Student: How does a small helical binder cover an oily patch of strands and helix while accommodating the charged groups around it? The target is the bacterial protein XisI.

Target sequence: METQAIIDCDTLPALSFAYRDRYLLLHTGWRGNRRTHGCSLHLDIINGKIWIQHDGTEVGIATQLLEMGVPKDDIVLAFHSPYMRQFTEFATH

The starting 86-residue minibinder: SLFWDEKLKEVKEIVKNSKDKGEIVDIFVIIRYLKMLIRMPEELSDEDKEKRNKIIKMSLNFLKKRGLNVSKLEEEFEELIEEELQ

Folding the sequences together gives this model.
Amino acid sequence: METQAIIDCDTLPALSFAYRDRYLLLHTGWRGNRRTHGCSLHLDIINGKIWIQHDGTEVGIATQLLEMGVPKDDIVLAFHSPYMRQFTEFATH
Amino acid sequence: SLFWDEKLKEVKEIVKNSKDKGEIVDIFVIIRYLKMLIRMPEELSDEDKEKRNKIIKMSLNFLKKRGLNVSKLEEEFEELIEEELQ
């Protein structure tokens, strides 16, 4: 089994991934009659590097990946424009 | 932090020995998801509790197969279940 999508119901967060290439953690729910929907994390694996497309965490996904032992050169802050990535300690691509 | 202090060493060893980033990201996102499900503040319907519990069990099993000791998270899960039975 190479692909897993965990489909949320009304209030459970959903984790979706396929072939270890794209990871989404989604929050869905209801506030009264108002549908809520958000993404706390979106990671892609591209050419052996972890691209942080969206980081909705307080601590910071890059910090946590460094703590796990992932080298800085294997992390791309993809929520920054390509120009702005030059001024970080992480990979530009 | 994402990891409890006593388990970080195990995770670093897995990362050091891993051949691909997918394994690393799998572990990262599953631990984050598992903690989020166990520690949800919302009250759930019985149907949603069943779905949550199934996902938690699958996630714990995934981490065990990777060699991670999940006993602390299992204890949190058992406490959650016991509280909801009351």
């Amino acid at each position: 089994m190479e692909t897993q999508a965990i489909i949320d119901c009304d209030t459970l967060p959903a984790l979706s991934f396929a072939y270890r290439d794209r990871y989404l953690l989604l929050h869905t729910g209801w506030r009264g009659n108002r549908r809520t929907h958000g993404c706390s994390l979106h990671l892609d694996i591209i050419n052996g590097k972890i691209w942080i497309q969206h980081d909705g965490t307080e601590v910071g996904i890059a910090t946590q990946l460094l703590e796990m032992g992932v080298p800085k050169d294997d992390i791309v802050l993809a929520f920054h424009s390509p120009y702005m990535r030059q001024f970080t300690e992480f990979a530009t691509h | 932090s994402l990891f409890w202090d006593e388990k970080l060493k195990e995770v670093k060893e897995i990362v050091k020995n891993s051949k691909d980033k997918g394994e690393i990201v799998d572990i990262f996102v599953i631990i984050r998801y598992l903690k989020m499900l166990i520690r949800m503040p919302e009250e759930l319907s019985d149907e949603d509790k069943e779905k949550r519990n199934k996902i938690i069990k699958m996630s714990l099993n995934f981490l065990k197969k990777r060699g991670l000791n999940v006993s602390k998270l299992e204890e949190e899960f058992e406490e959650l279940i016991e509280e909801e039975l009351q």

Tutor: It has to balance burying nonpolar surface against satisfying polar groups. All structures and binding effects here are computed, not measured. Replaced residues are always the binder's, and the partners they touch are the target's.

Student: Take K to R at position 12 and D to I at position 48. K12 touches M68, and D48 hydrogen-bonds to T11. Is this mutant a predicted downgrade?

Tutor: No, an upgrade, and it becomes the current lead. R12 adds a hydrogen bond to the E67 backbone, while I48 rests against L12. Either could explain the gain.

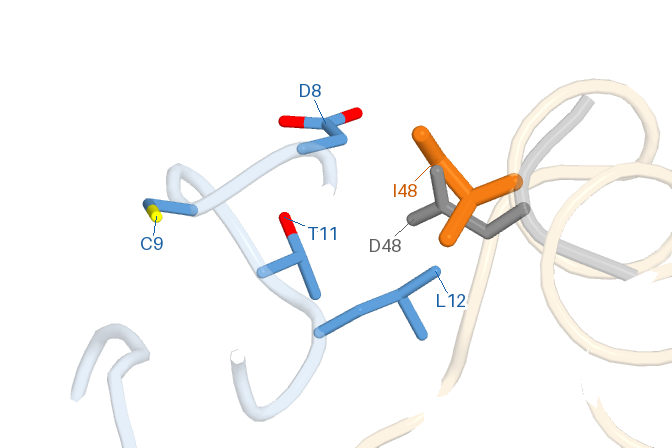
D to I at position 48 near target T11 and L12, with the old side chain gray, the new one orange and target residues blue. The close-ups each come from a single predicted structure, whose polar contacts are dashed; some don't hold up in repeat predictions, and the text doesn't count them.

Student: Next, R to E at position 32 and M to F at position 40. R32 touches L25 and T57 and hydrogen-bonds to Q64; M40 covers T11, L12 and P13. Worth synthesizing for tighter binding?

Tutor: No, predicted binding is far worse. F40 finds no stable partner, and E32 meets L41, where a carboxylate is probably unwelcome.

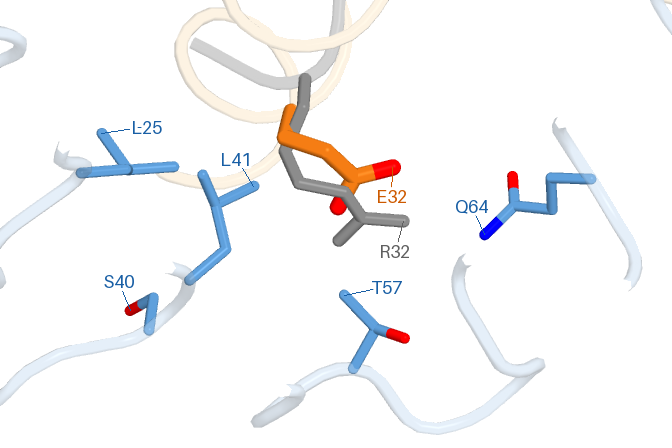
R to E at position 32, with target L25, L41, T57 and Q64.

Student: What about W to S at position 4 and K to R at position 21? W4 hydrogen-bonds to the Q64 backbone and touches E67 and M68. K21 lies along I45, G48 and I50, bonding to the G48 backbone and forming a salt bridge with D74. An affinity gain?

Tutor: No, predicted affinity falls. S4 disengages, and R21 keeps the salt bridge but leaves I45 and G48. Both losses may matter.

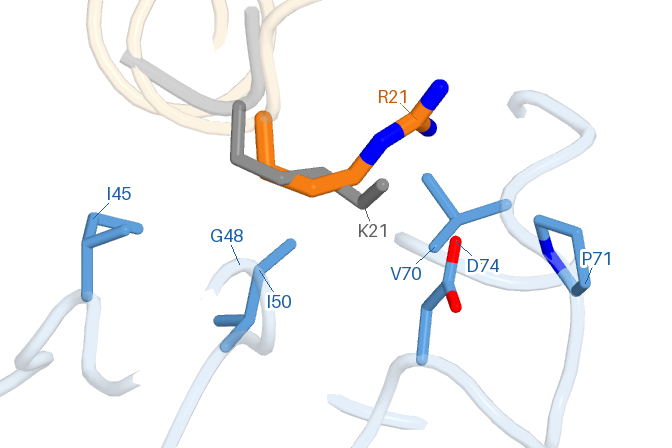
K to R at position 21, with target I45, G48, I50 and D74.

Student: K51 grazes D8 and L12, and I55 touches I7. How do K to W at position 51 and I to M at position 55 change affinity?

Tutor: They are predicted to lower it. W51 reaches A5, M55 loses steady contact, and the binder shifts. That parts its Y33 from target P13, perhaps the real cost.

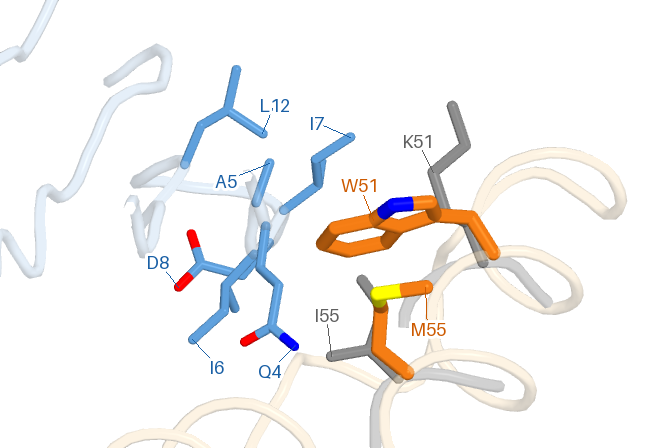
K to W at position 51 and I to M at position 55, with target A5, I7, D8 and L12.

Student: V15 touches M68, G69 and V70, and K21 pairs with D74. True or false: V to M at position 15 with K to V at position 21 would outperform the current lead.

Tutor: False, it is predicted to underperform badly. M15 only brushes M68, and V21 retains just I50, so thinner coverage may be responsible.

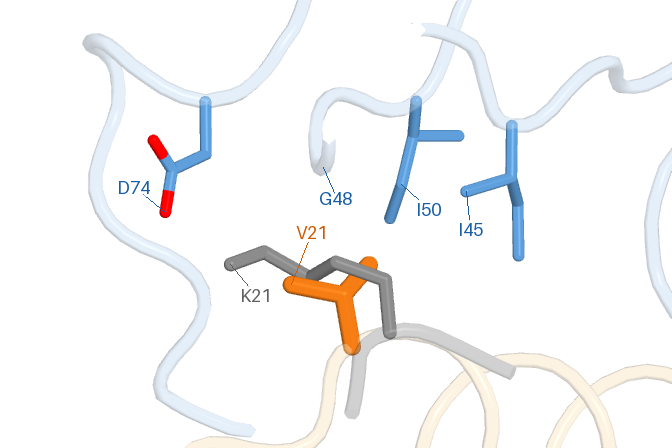
K to V at position 21, with target I45, G48, I50 and D74.

Student: Binder D20 forms a salt bridge with target R20, as K21 does with D74. Are D to P at position 20 and K to Q at position 21 a downgrade?

Tutor: Yes, a large predicted one. The mutant cannot be placed reliably, so its contacts are unknown. Removing both charges, or stiffening the loop with proline, might be the cause.

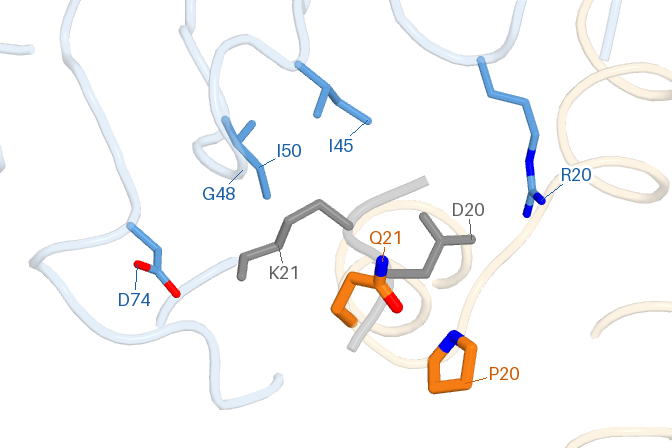
D to P at position 20 and K to Q at position 21, overlaid on the earlier pose near target R20 and D74.

Student: Consider F to W at position 28 and R to Y at position 32. F28 sits among L43, I61, Q64 and L65; R32 contacts L25, T57 and Q64. Worth making?

Tutor: Likely yes: predicted binding improves, making this the current lead. W28 meets L41, I61 and M68 and hydrogen-bonds to Q64, while Y32 lies on L25 and T57. Large rings with polar edges plausibly suit this mixed surface, though neither earns the credit alone.

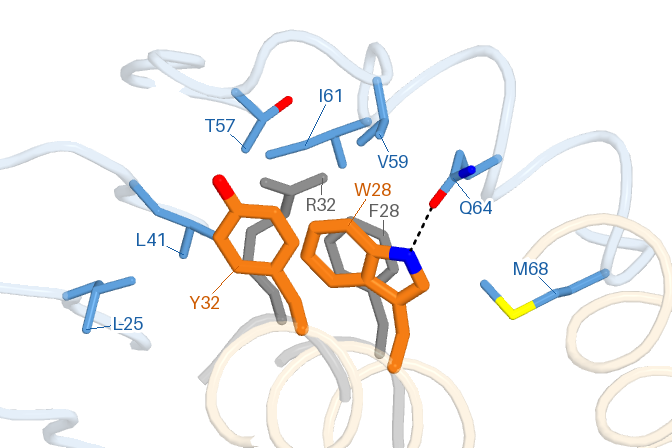
F to W at position 28 and R to Y at position 32, with target L25, L41, T57, I61, Q64 and M68.

Student: K21 now contacts I45, I50 and D74, and Y32 covers L25 and T57. Do K to V at position 21 and Y to N at position 32 gain affinity?

Tutor: No, predicted affinity drops sharply. V21 touches I45, G48 and I50 but not D74, and N32 merely skims Q64. Both may be too short.

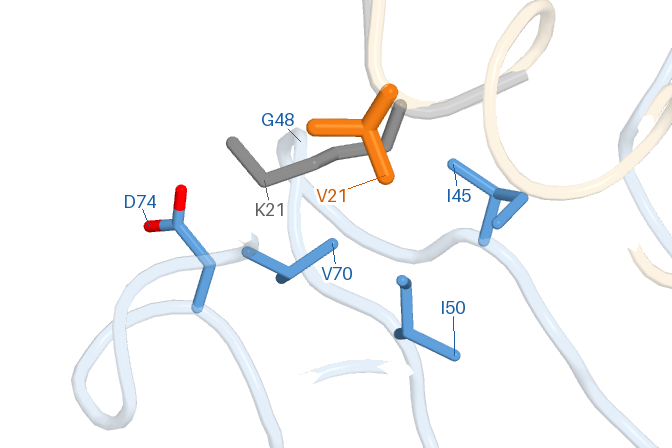
K to V at position 21, with target I45, G48, I50 and D74.

Student: I24 touches V70, and K51 grazes L12. What do I to V at position 24 and K to S at position 51 do to affinity?

Tutor: The prediction is essentially unchanged, so the current lead stays. V24 keeps V70 and adds M68, and S51 still grazes L12, suggesting little was sacrificed.

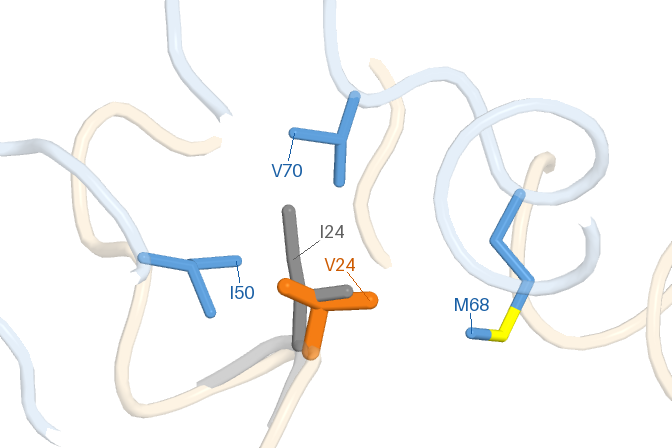
I to V at position 24, with target M68 and V70.

Student: W4 touches Q64, and L8 nestles against Q64, E67 and M68. True or false: W to P at position 4 with L to R at position 8 would beat the current lead.

Tutor: False, it is expected to fall far behind. P4 disengages, R8 hardly reaches E67, and binder W28 loses its hydrogen bond to Q64. The first helix probably sits less snugly.

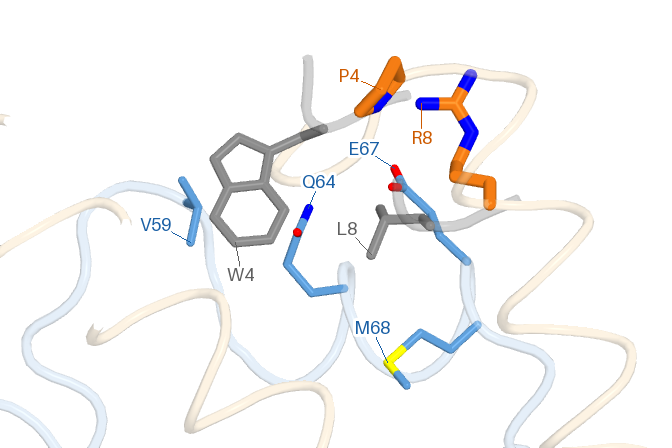
W to P at position 4 and L to R at position 8, with target Q64, E67 and M68.

Student: Now L to K at position 8 and L to M at position 37. L8 has those same partners, and L37 touches P13. A downgrade?

Tutor: Yes, a steep one in the prediction. M37 adds L12, but K8 only brushes E67. Losing leucine's nonpolar contact is a plausible cause.

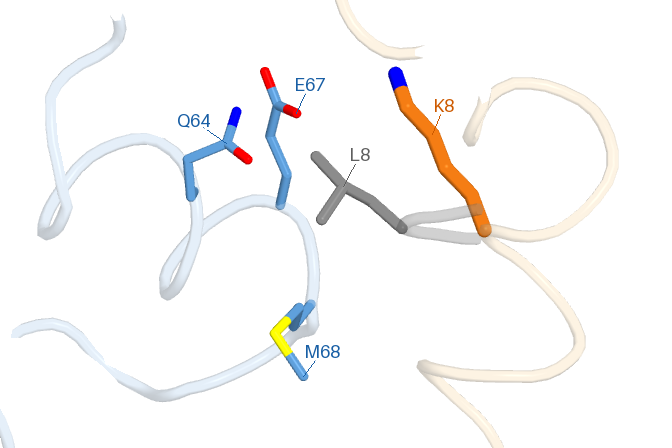
L to K at position 8, with target Q64, E67 and M68.

Student: Suppose L to K at position 8, again beside Q64, E67 and M68, accompanies G to N at position 22, whose backbone hydrogen-bonds to Y23. Worth synthesizing?

Tutor: No, modelled binding is far worse. Yet K8 forms a salt bridge with E67, and N22 adds hydrogen bonds to D21 and Y23. These apparently cannot make up for the leucine, though replacing glycine could also cost something.

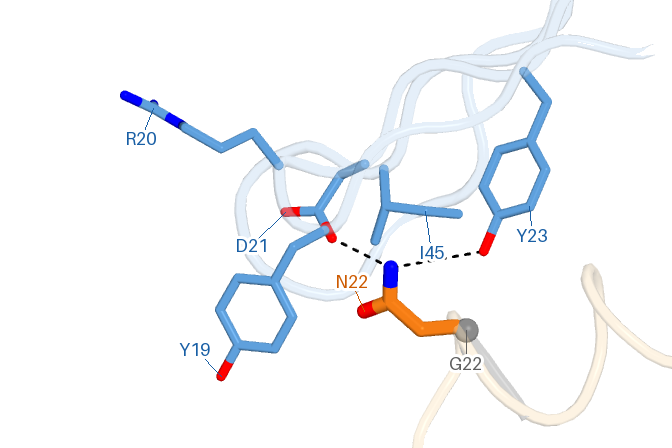
G to N at position 22, with target D21, Y23 and I45.

Student: R12 bonds to the E67 backbone and touches M68 and G69; K51 grazes L12. Do R to H at position 12 and K to E at position 51 gain affinity?

Tutor: No, computed affinity falls greatly. The binder shifts, E51 touches L12, and H12 loses the hydrogen bond, perhaps for lack of reach.

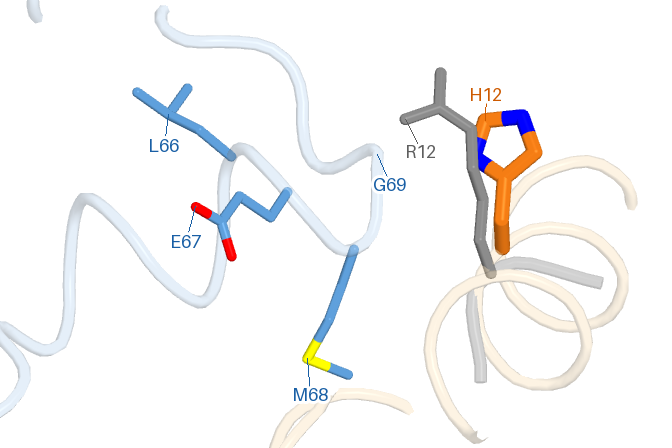
R to H at position 12, with target E67, M68 and G69.

Student: V25 contacts Y23, I45 and I50. Y33 touches P13, L15 and L25 and hydrogen-bonds to the P13 backbone. How do V to M at position 25 and Y to F at position 33 affect affinity?

Tutor: They are expected to lower it. M25 adds L43, but F33 trades P13 and L15 for Q4. The missing hydroxyl may have anchored the ring.

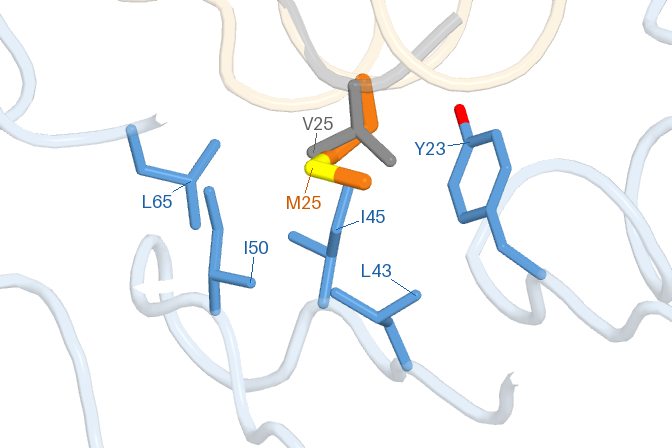
V to M at position 25, with target Y23, L43, I45 and I50.

Student: From those same contacts, take V to Y at position 25 and Y to I at position 33. True or false: this outperforms the current lead.

Tutor: False, it is predicted to do far worse. The binder docks differently, with Y25 hydrogen-bonding to D74 and I33 against Y23. Crowding at 25 or losing the tyrosine at 33 could be why.

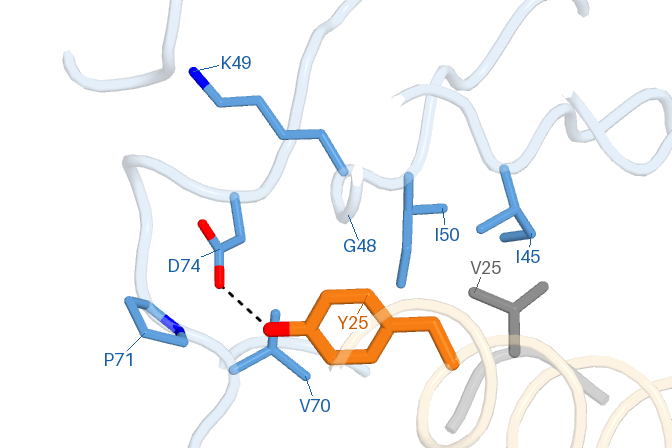
V to Y at position 25, with target I45, I50, V70 and D74.

Student: V11 touches M68, and Y32 covers L25 and T57. Are V to L at position 11 and Y to H at position 32 a downgrade?

Tutor: Yes, by prediction. L11 keeps M68, but binder L8 loses it, and H32 only skims L25, L41 and T57. The smaller ring may fill this space poorly.

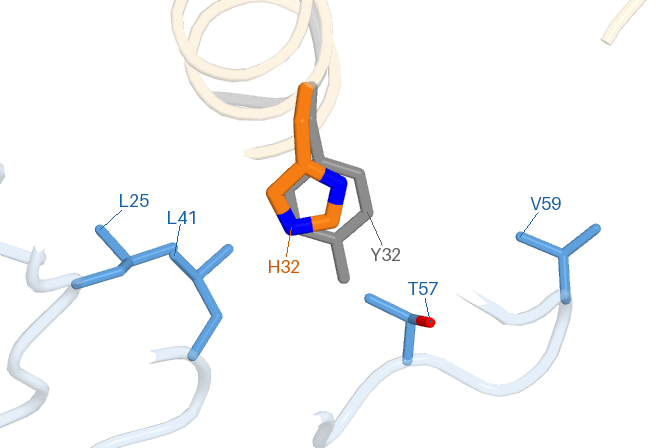
Y to H at position 32, with target L25, L41 and T57.

Student: K21 contacts I45, I50 and D74, and M40 touches L12 and P13. Are K to L at position 21 and M to H at position 40 worth making?

Tutor: Probably not; predicted binding looks unchanged. H40 disengages, while L21 meets G48, K49, I50 and V70. Leucine's nonpolar contact may compensate, so the D74 salt bridge seems dispensable.

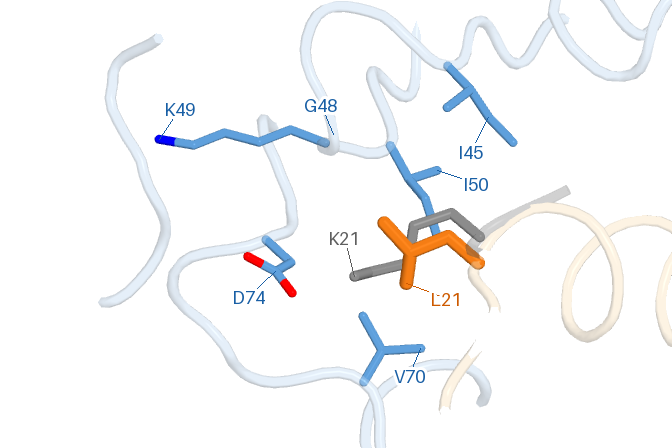
K to L at position 21, with target G48, K49, I50 and V70.

Student: Which design comes out best?

Tutor: The current lead, which carries R12, W28, Y32 and I48 and is predicted to bind better than the start, with a confidently modelled interface.

Its sequence: SLFWDEKLKEVREIVKNSKDKGEIVDIWVIIYYLKMLIRMPEELSDEIKEKRNKIIKMSLNFLKKRGLNVSKLEEEFEELIEEELQ

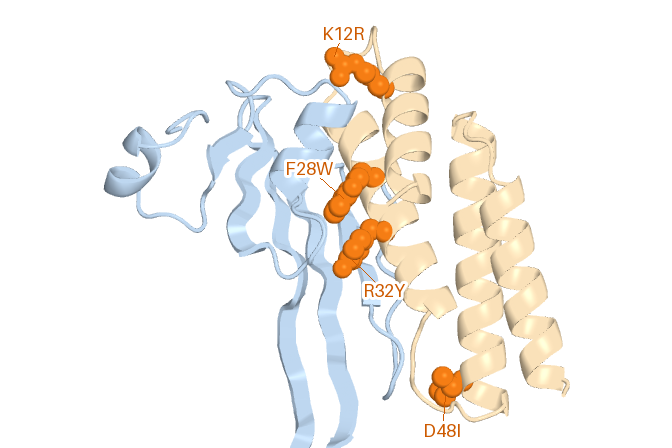
The final complex, with the target pale blue, the binder pale orange and side chains that differ from the start as orange spheres.

Student: So what does this target want?

Tutor: Replacements came in pairs, so individual preferences are inferences. The predictions favor a second helix with compact V25 against Y23, I45 and I50, large aromatics at 28 and 32 over I61, Q64 and L25, and Y33 bonding to the P13 backbone. On the first helix they favor L8 against M68 and R12 reaching the E67 backbone. On the third, nonpolar I48 suits target L12. Position 21 appears to accept lysine or leucine.

They disfavor positive charge at 8, smaller or acidic residues at 32, valine at 21, and giving up W4 or Y33. Extra polar bonds do not guarantee better predicted binding when nonpolar contact is lost.